Target: 3-phenylpropionate dioxygenase ferredoxin--NAD(+) reductase component, from Gammaproteobacteria

Target sequence: MVIYGIGISANEQLAREANLDTANGIVIDEACRTCDPAIFAGGDVAITRLDNGALHRCESWENANNQAQIAAAAMLGLPLPLLPPPWFWSDQYSDNLQFIGDMRGDDWLCRGNPETQKAIWFNLQNGVLIGAVTLNQGREIRPIRKWIQSGKTFDAKLLIDENIALKSL

Starting minibinder: GLKLTSRDGVNVVSYDGREVLRFTTKDDKDDDEPTRSSLKAIANGREVDAEVNTLSPNSFVVTAR

Modelled complex:
């Protein structure tokens, strides 16, 4: 089997040789610190351990750029920057997929129908919108980004009801 | 202040005009050698030497020693 992400595997090997924690990526905290106080990491090579112990990975240009700014601030002893939720996209065959915010969890709500090639999945935690995936609905990413940033809460029934325009919520 | 600039797949984070770290988003398919650089950074109000090593694009590992 050809190993996907061969550069990521090489980075893990180097991290283990430097006695860093790894878990299919270099383990960092939310300030991009590894377990070695002299070493910071971020981007696709890194996996973040959150305060609750959960591991979170995000492979996007925006996440790597965000983590680079966070790491730089932490290295300089500055306040960590407040940055927008990660956003990236992928074109797969004839479909456009866009991803924003937190991709963790398995309890997503779907608005629309993936079989008609138009759908939005919402990641709600306690009514708060923390992430979303759009299928050929990329024009909705901008308002969804604002909702995630503001911590807006939603009634799940209203989110999945296509008779209610997203802009009216 | 802190500033990120991106050009031709190279991303640079600077503070008050001084580079703190850089990384690439493009894969150099013809080069298996990790990207290495040495630069000056400020940690806890002190200037330190930092080394950036990466074996893959869109990633960074920085040693501030």
């Amino acid at each position: 089997m050809v190993i996907y992400g061969i550069g990521i595997s090489a980075n893990e090997q180097l991290a283990r040789e430097a006695n860093l924690d790894t878990a299919n990526g270099i383990v960092i905290d939310e300030a991009c610190r590894t377990c070695d106080p002299a070493i910071f990491a971020g981007g696709d090579v890194a996996i973040t351990r959150l305060d609750n112990g959960a591991l979170h990975r995000c492979e996007s240009w925006e996440n790597a750029n965000n983590q680079a700014q966070i790491a730089a601030a932490a290295m300089l002893g500055l306040p960590l920057p407040l940055l927008p939720p990660p956003w990236f996209w992928s074109d797969q065959y004839s479909d456009n997929l866009q991803f924003i915010g937190d991709m963790r969890g398995d309890d997503w709500l779907c608005r629309g129908n993936p079989e008609t090639q138009k759908a939005i999945w919402f990641n709600l935690q306690n009514g708060v919108l923390i992430g979303a995936v759009t299928l050929n609905q990329g024009r909705e990413i901008r308002p969804i980004r604002k909702w995630i940033q503001s911590g807006k809460t939603f009634d799940a029934k209203l989110l999945i009801d296509e008779n209610i325009a997203l802009k009216s919520l | 202040g802190l500033k990120l600039t991106s050009r031709d797949g190279v991303n640079v984070v600077s503070y008050d005009g001084r580079e703190v770290l850089r990384f690439t988003t493009k894969d150099d398919k013809d080069d298996d050698e990790p990207t290495r650089s040495s630069l000056k950074a400020i940690a806890n109000g002190r200037e330190v030497d930092a080394e950036v090593n990466t074996l893959s694009p869109n990633s960074f590992v920085v040693t501030a020693r």

Nothing was measured in a lab: the structures and the call on each effect are all computer predictions.

## Variant 1: L21F/A43M/F60I

Looking at L21F/A43M/F60I, the predicted binding verdict was unfavorable. Binder F60, on strand 6, had lain between a target strand (A41, G42) and helix (Q67, A68, A71). Binder L21 had touched the same helix, and A43 had made a backbone hydrogen bond to target M75. Isoleucine probably filled the ring's space poorly, but the variant could not be placed reliably, and any of the changes could have been responsible. The starting design remained the parent sequence.

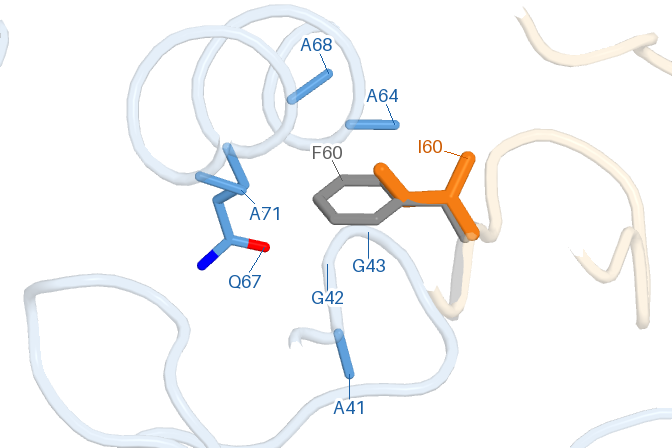
F60I near target A41, G42, Q67, A68 and A71, with the old side chain gray, the new one orange and target residues blue. Each close-up shows one of several predicted models, with close polar atoms joined by dashes; the text goes by what most predictions agree on, which may be fewer bonds.

## Variant 2: Y15I/L55S

Following Y15I/L55S, the binder was predicted to bind more weakly. Binder Y15, on strand 2, had covered target L76 and L78, while loop residue L55 had rested against target N11 and L14. Both replacements were smaller, so lost hydrophobic coverage was a plausible cause, although the new complex was too uncertain to confirm it.

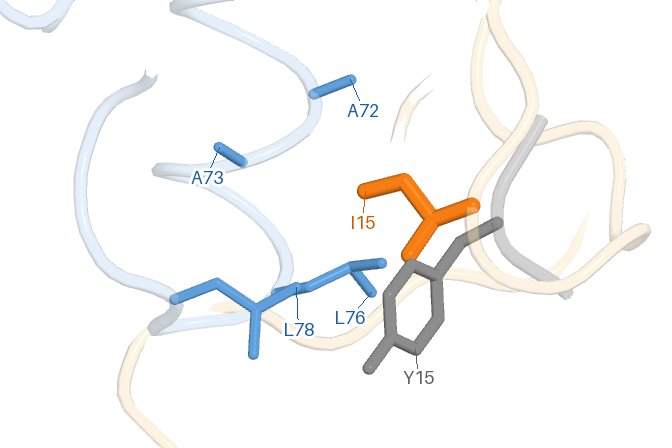
Y15I beside target A72, A73, L76 and L78.

## Variant 3: A41Y/S59Y

Once A41Y/S59Y was introduced, the modelled interaction weakened. Binder A41, on strand 4, had only grazed target M75, while S59, on strand 6, had hydrogen-bonded to the backbone of target D44 and V45. Two bulky rings may have crowded these sites, but no dependable binding arrangement emerged to show it.

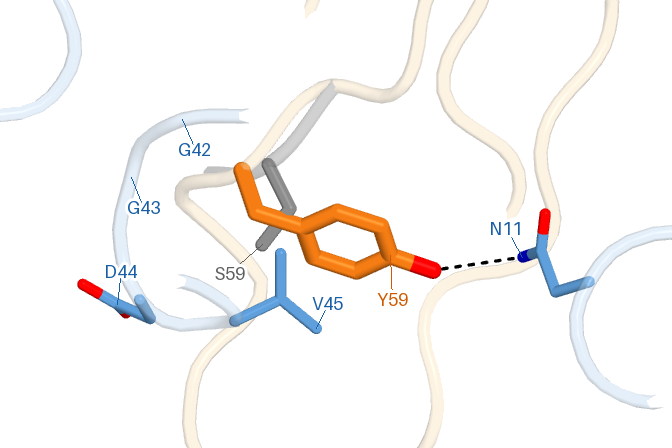
S59Y beside target N11, G43, D44 and V45.

## Variant 4: L39T/I42R

Incorporating L39T/I42R was predicted to boost affinity greatly, and this became the parent sequence. Both changes lay on strand 4, where position 39 made no lasting target contact before or after. Binder I42 had packed against target L76 and bonded to its backbone, whereas arginine only brushed it.

Elsewhere, binder A43 settled onto target L76 and L78, V48 reached target M75, and T63 left target I39. That repacking may have helped, as might threonine's preference for strands, but the contacts at the changed positions did not explain the gain.

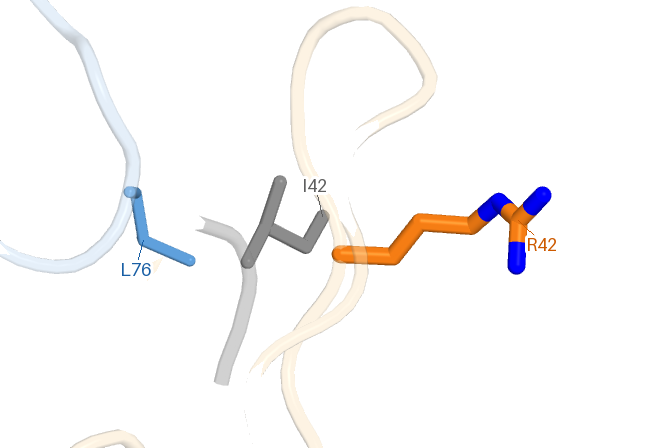
I42R near target L76, with the old binder laid onto the new pose.

## Variant 5: A43V/V61N/A64L

For A43V/V61N/A64L, the computed verdict was unfavorable. Valine at binder position 43 lost alanine's packing against target L76 and L78. On strand 6, N61 touched target A41, and L64 kept the backbone bond to target A38 while trading packing on target M75 for A38. The lost leucine contacts, or asparagine's poor fit to a strand, may have outweighed several new contacts with target M75.

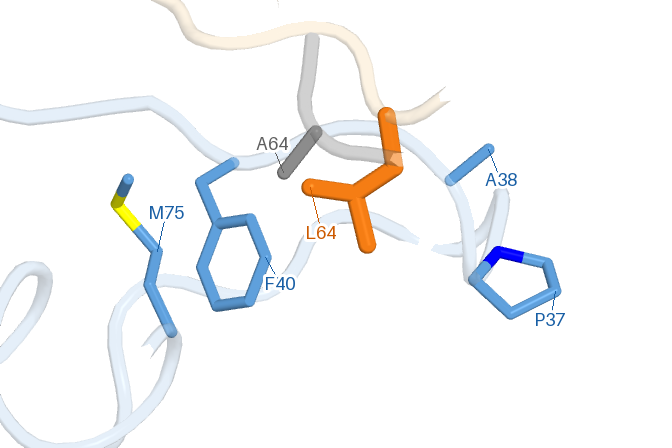
A64L among target P37, A38, F40 and M75.

## Variant 6: L2Y/L21F/R46V

Following L2Y/L21F/R46V, the binder was expected to bind far more weakly. On strand 1, Y2 added target A72 and L78 to leucine's contact with A73. On strand 3, F21 spread from target A68 to A71, A72 and M75, while position 46 stayed on target L76. However, binder V13, Y15 and F23 lost target A72, L76 and N65, respectively. The larger rings may have gained their contacts by displacing well-fitted neighbors.

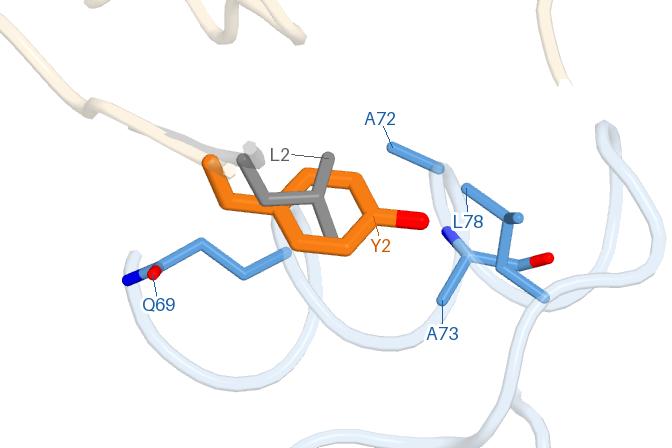
L2Y beside target Q69, A72, A73 and L78.

## Variant 7: R42T/S56G

Once R42T/S56G was introduced, the predicted interaction persisted essentially unaltered, and the parent sequence was kept. Threonine skimmed target L76 much as arginine had. Glycine removed the binder loop's hydrogen bond to target N11 and its contact with target G7, while binder V20 gained target M75. Neither original side chain appeared essential here.

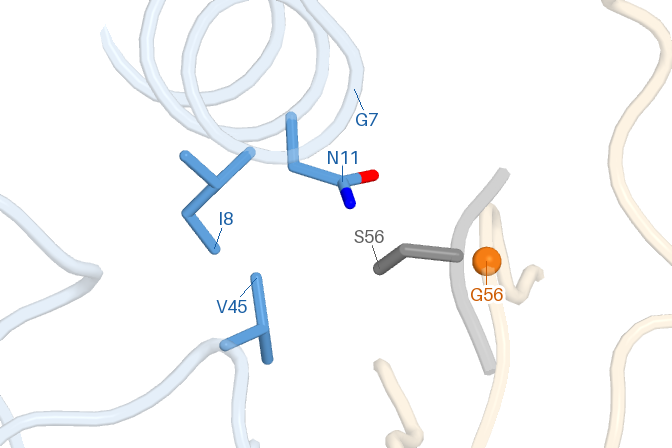
S56G near target G7, I8, N11 and V45.

## Variant 8: T54Q/S59E

Incorporating T54Q/S59E raised the predicted affinity, giving a new parent sequence. Binder E59 kept serine's bond to the backbone of target V45, dropped the one to D44, and added a hydrogen bond to target N11 and packing on G43. Position 54, on strand 5, lost its faint contact with target N11, and binder S56 stopped bonding to that residue. Glutamate's longer reach may have helped, though the two changes were not tested separately against this parent.

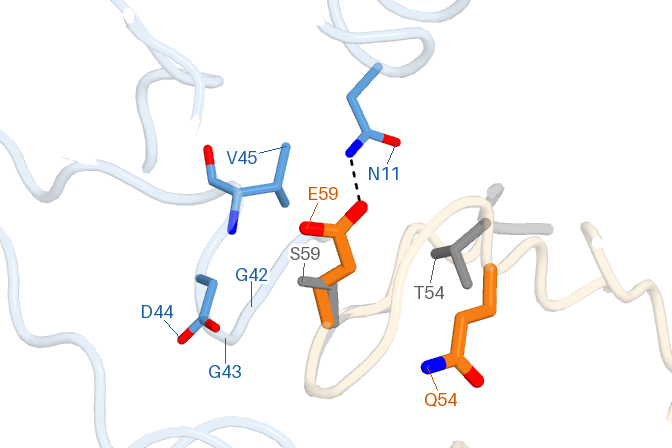
S59E and T54Q with target N11, G43, D44 and V45.

## Variant 9: R42I/Q54T

Looking at R42I/Q54T, the modelled verdict was unfavorable. Isoleucine restored packing against target L76 and made a backbone bond to target M75, but binder A43 came off target L76 and L78, and T25 left target W61. Neither residue at position 54 held a steady contact. The trade around strand 4 may have been a poor one, or glutamine may have mattered in a way the contacts did not reveal.

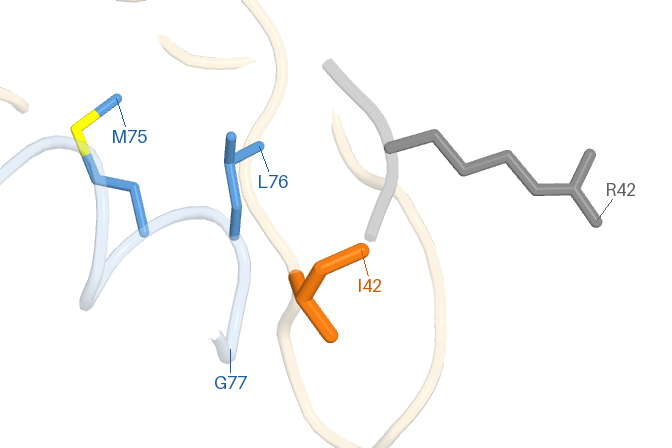
R42I near target M75, L76 and G77, with the old binder laid onto the new pose.

## Variant 10: L4V/S38V/E59D

Following L4V/S38V/E59D, predicted binding was weaker. Binder V4 retained leucine's contacts with target N65 and Q69, and position 38 stayed out of the interface. D59 still bonded to target N11 but lost the bond to the V45 backbone, perhaps because aspartate is one carbon shorter. Binder V13 and L21 also lost contacts with the target helix, which offered another possible cause.

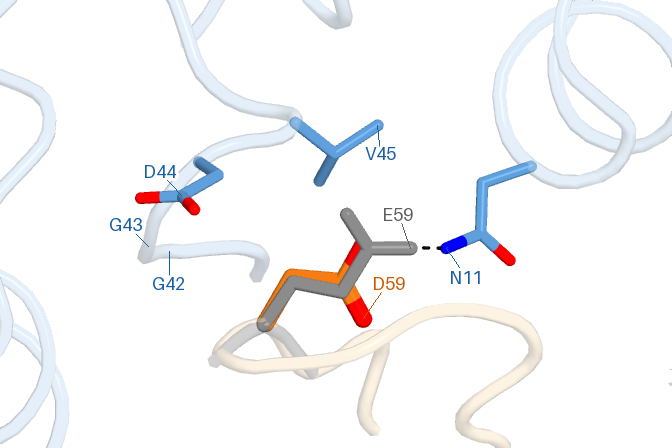
E59D beside target N11, G43, D44 and V45.

## Variant 11: N58H/A64Y

Once N58H/A64Y was introduced, the computed interaction weakened sharply, leaving no trustworthy placement. Binder loop residue N58 had made backbone and side-chain hydrogen bonds with target D44, plus one to the backbone of target S60. Histidine probably could not reproduce that compact network. Tyrosine may also have been too large where binder A64 had met target M75.

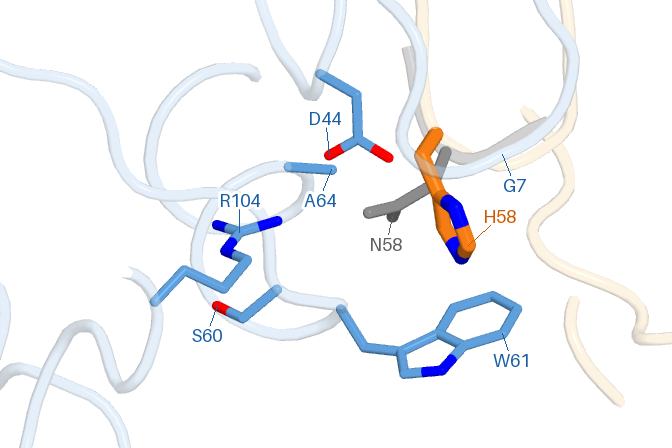
N58H among target D44, S60, W61 and A64.

## Variant 12: E59I/A64Y

Incorporating E59I/A64Y was predicted to reduce affinity severely. The binder adopted a different pose, with I59 against target V2 and W121, and Y64 just reaching target I6 and R104. Isoleucine could not supply glutamate's side-chain hydrogen bonds, and the backbone bond to target A38 vanished too. Disturbing both ends of strand 6 may have undone its pairing with the target.

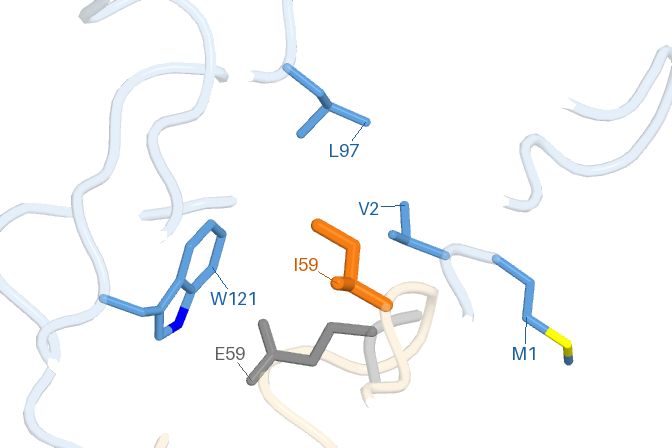
E59I with target V2 and W121, with the old binder laid onto the new pose.

## Variant 13: R46P/V61N

For R46P/V61N, the predicted verdict was strongly unfavorable, and the binder's position became uncertain. Binder R46 had only light contact with target M75 through G77, as had V61 with target I26 and I39 through A41. The damage may therefore have been to the binder's own sheet: proline removes a backbone hydrogen-bond donor, here in strand 5, and asparagine favors strands less than valine does.

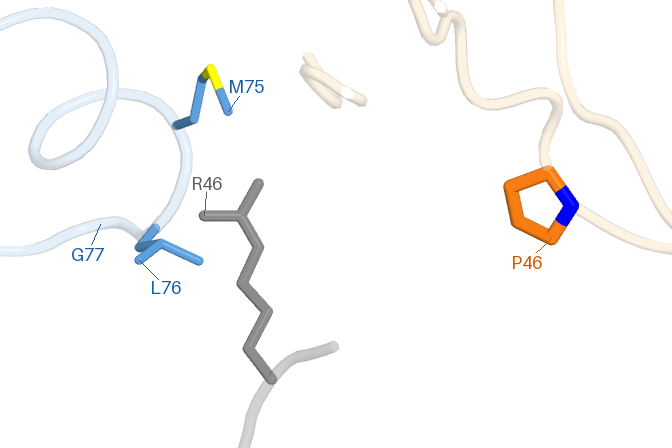
R46P near target M75, L76 and G77, with the variant laid onto the earlier design's pose.

## Variant 14: F23Q/N58K/E59N

Following F23Q/N58K/E59N, the binder was predicted to bind much more weakly. On strand 3, F23 had packed against target A64, N65 and A68, which glutamine hardly reached. K58 formed a salt bridge with target D44 but lost asparagine's hydrogen-bond network, and N59 bonded to the target backbone much as serine once had. The new charge pair apparently could not make up for the lost packing and hydrogen bonds.

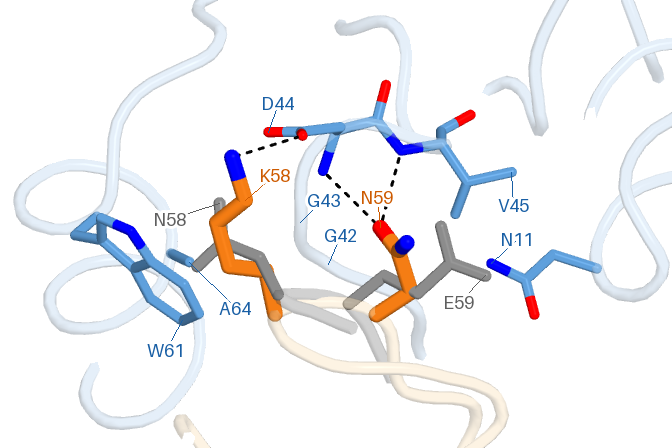
N58K and E59N with target N11, D44, V45 and W61.

## Variant 15: Y15D/N53V/A64V

Once Y15D/N53V/A64V was introduced, the modelled interaction weakened greatly, with no reliable complex to inspect. Aspartate put a charge where binder Y15 had covered target L76 and L78, a likely mismatch for two leucines. Binder N53, on strand 5, had made no stable contact, and A64 had touched target M75. Their share of the loss could not be separated out.

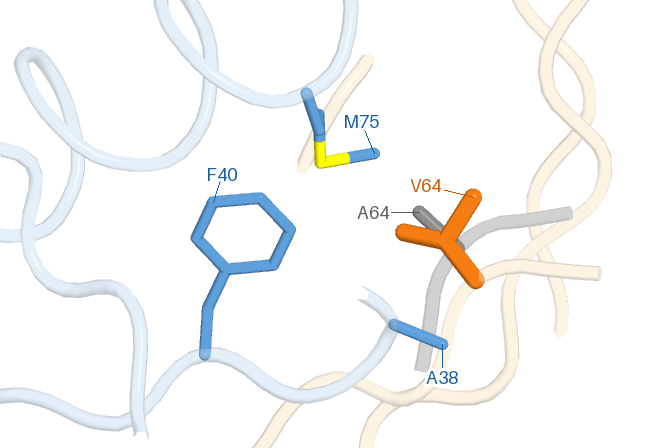
A64V beside target A38, F40 and M75.

## Variant 16: R42I/E59S/A64L

Incorporating R42I/E59S/A64L boosted the expected affinity, and this became the parent sequence. Binder L64 kept the backbone bond to target A38 and packed on target A38 and F40 in place of M75. Binder V20 and A41 picked up target M75, while I42 bonded to its backbone and packed on target L76. S59 regained the backbone of target D44, and S56 again bonded to target N11.

Together these seemed to outweigh the contacts lost by binder A43 and V48. Both R42I and A64L had appeared in losing variants, so their value probably depended on the accompanying changes.

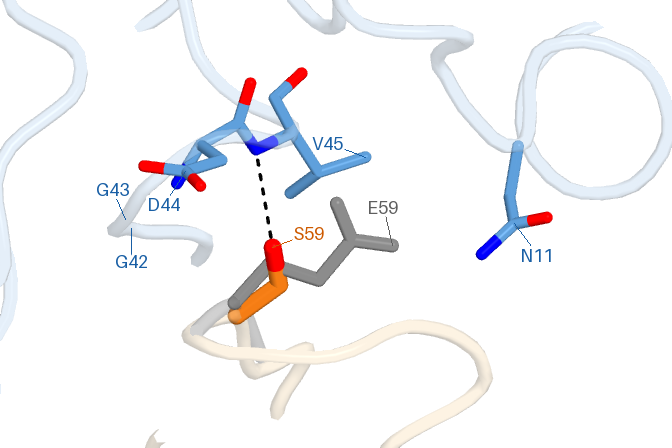
E59S beside target N11, G43, D44 and V45.

## Variant 17: K40L/V61R

Looking at K40L/V61R, the computed verdict was heavily unfavorable. On strand 4, L40 gained packing on target M75, but binder V20, A41 and I42 all lost their contacts with that methionine. R61 exchanged valine's contact with target L14 for I39. A long, charged side chain may have suited this nonpolar patch poorly, or the rearrangement around target M75 may have done the harm.

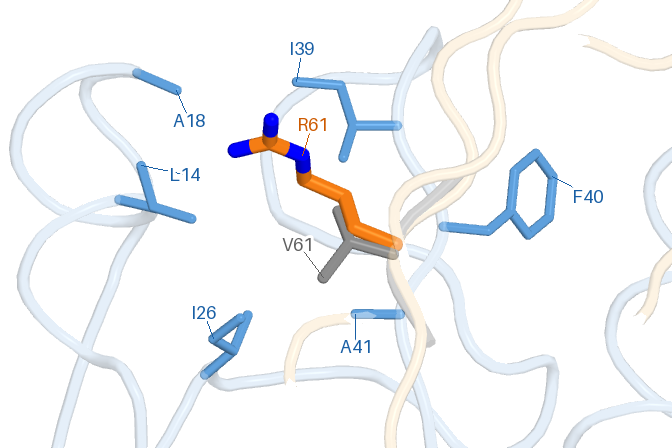
V61R among target L14, I26, I39 and A41.

## Variant 18: L2D/V62L

Following L2D/V62L, predicted binding was far weaker. Binder D2 left target A73 and lay against L78, a poor partner for a carboxylate. On strand 6, L62 kept valine's backbone bond to target F40 and its packing on F40 and M75. Binder V13, Y15 and V20 each lost a helix contact, suggesting that the charge, the extra bulk or both loosened the sheet's fit.

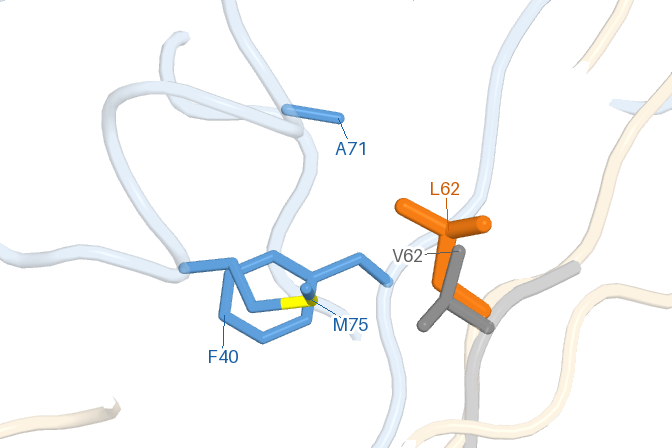
V62L beside target F40, A71 and M75.

## The best design and what the predictions favor

Variant 16 was the best overall: GLKLTSRDGVNVVSYDGREVLRFTTKDDKDDDEPTRSSTKAIANGREVDAEVNQLSPNSFVVTLR

It was predicted to bind far better than the start, yet differed only by L39T/T54Q/A64L, since positions 42 and 59 had reverted. Of those three residues, only L64 steadily touched the target, so direct contacts explained the gain only in part.

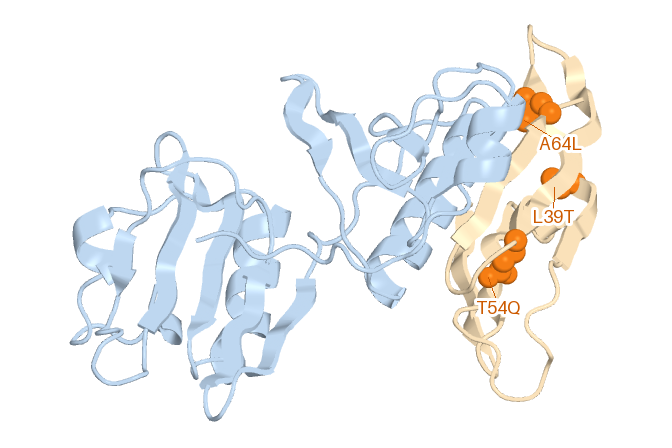
The final complex, with the target pale blue, the binder pale orange and side chains that differ from the start as orange spheres.

The predictions favored a binder strand paired along the target's own, with backbone bonds from binder positions 58, 60, 62 and 64 to target D44, G42, F40 and A38. The best arrangement used asparagine at 58, a hydrogen-bonding serine at 59 (glutamate also served), phenylalanine at 60, valines at 61 and 62, and leucine at 64.

Against the target helix and neighboring L78, they favored a close-fitting, largely hydrophobic face of binder L2, L4, V13, Y15, V20, L21 and F23, with small alanines at 41 and 43. Position 42 was more tolerant.

The changes to avoid all came in combinations, so each is only a suspect: charge at binder positions 2, 15 or 61, new aromatic bulk at 2, 21, 41, 59 or 64, loss of the rings at 15, 23 or 60, replacement of N58, and poor strand formers at 46 or 61.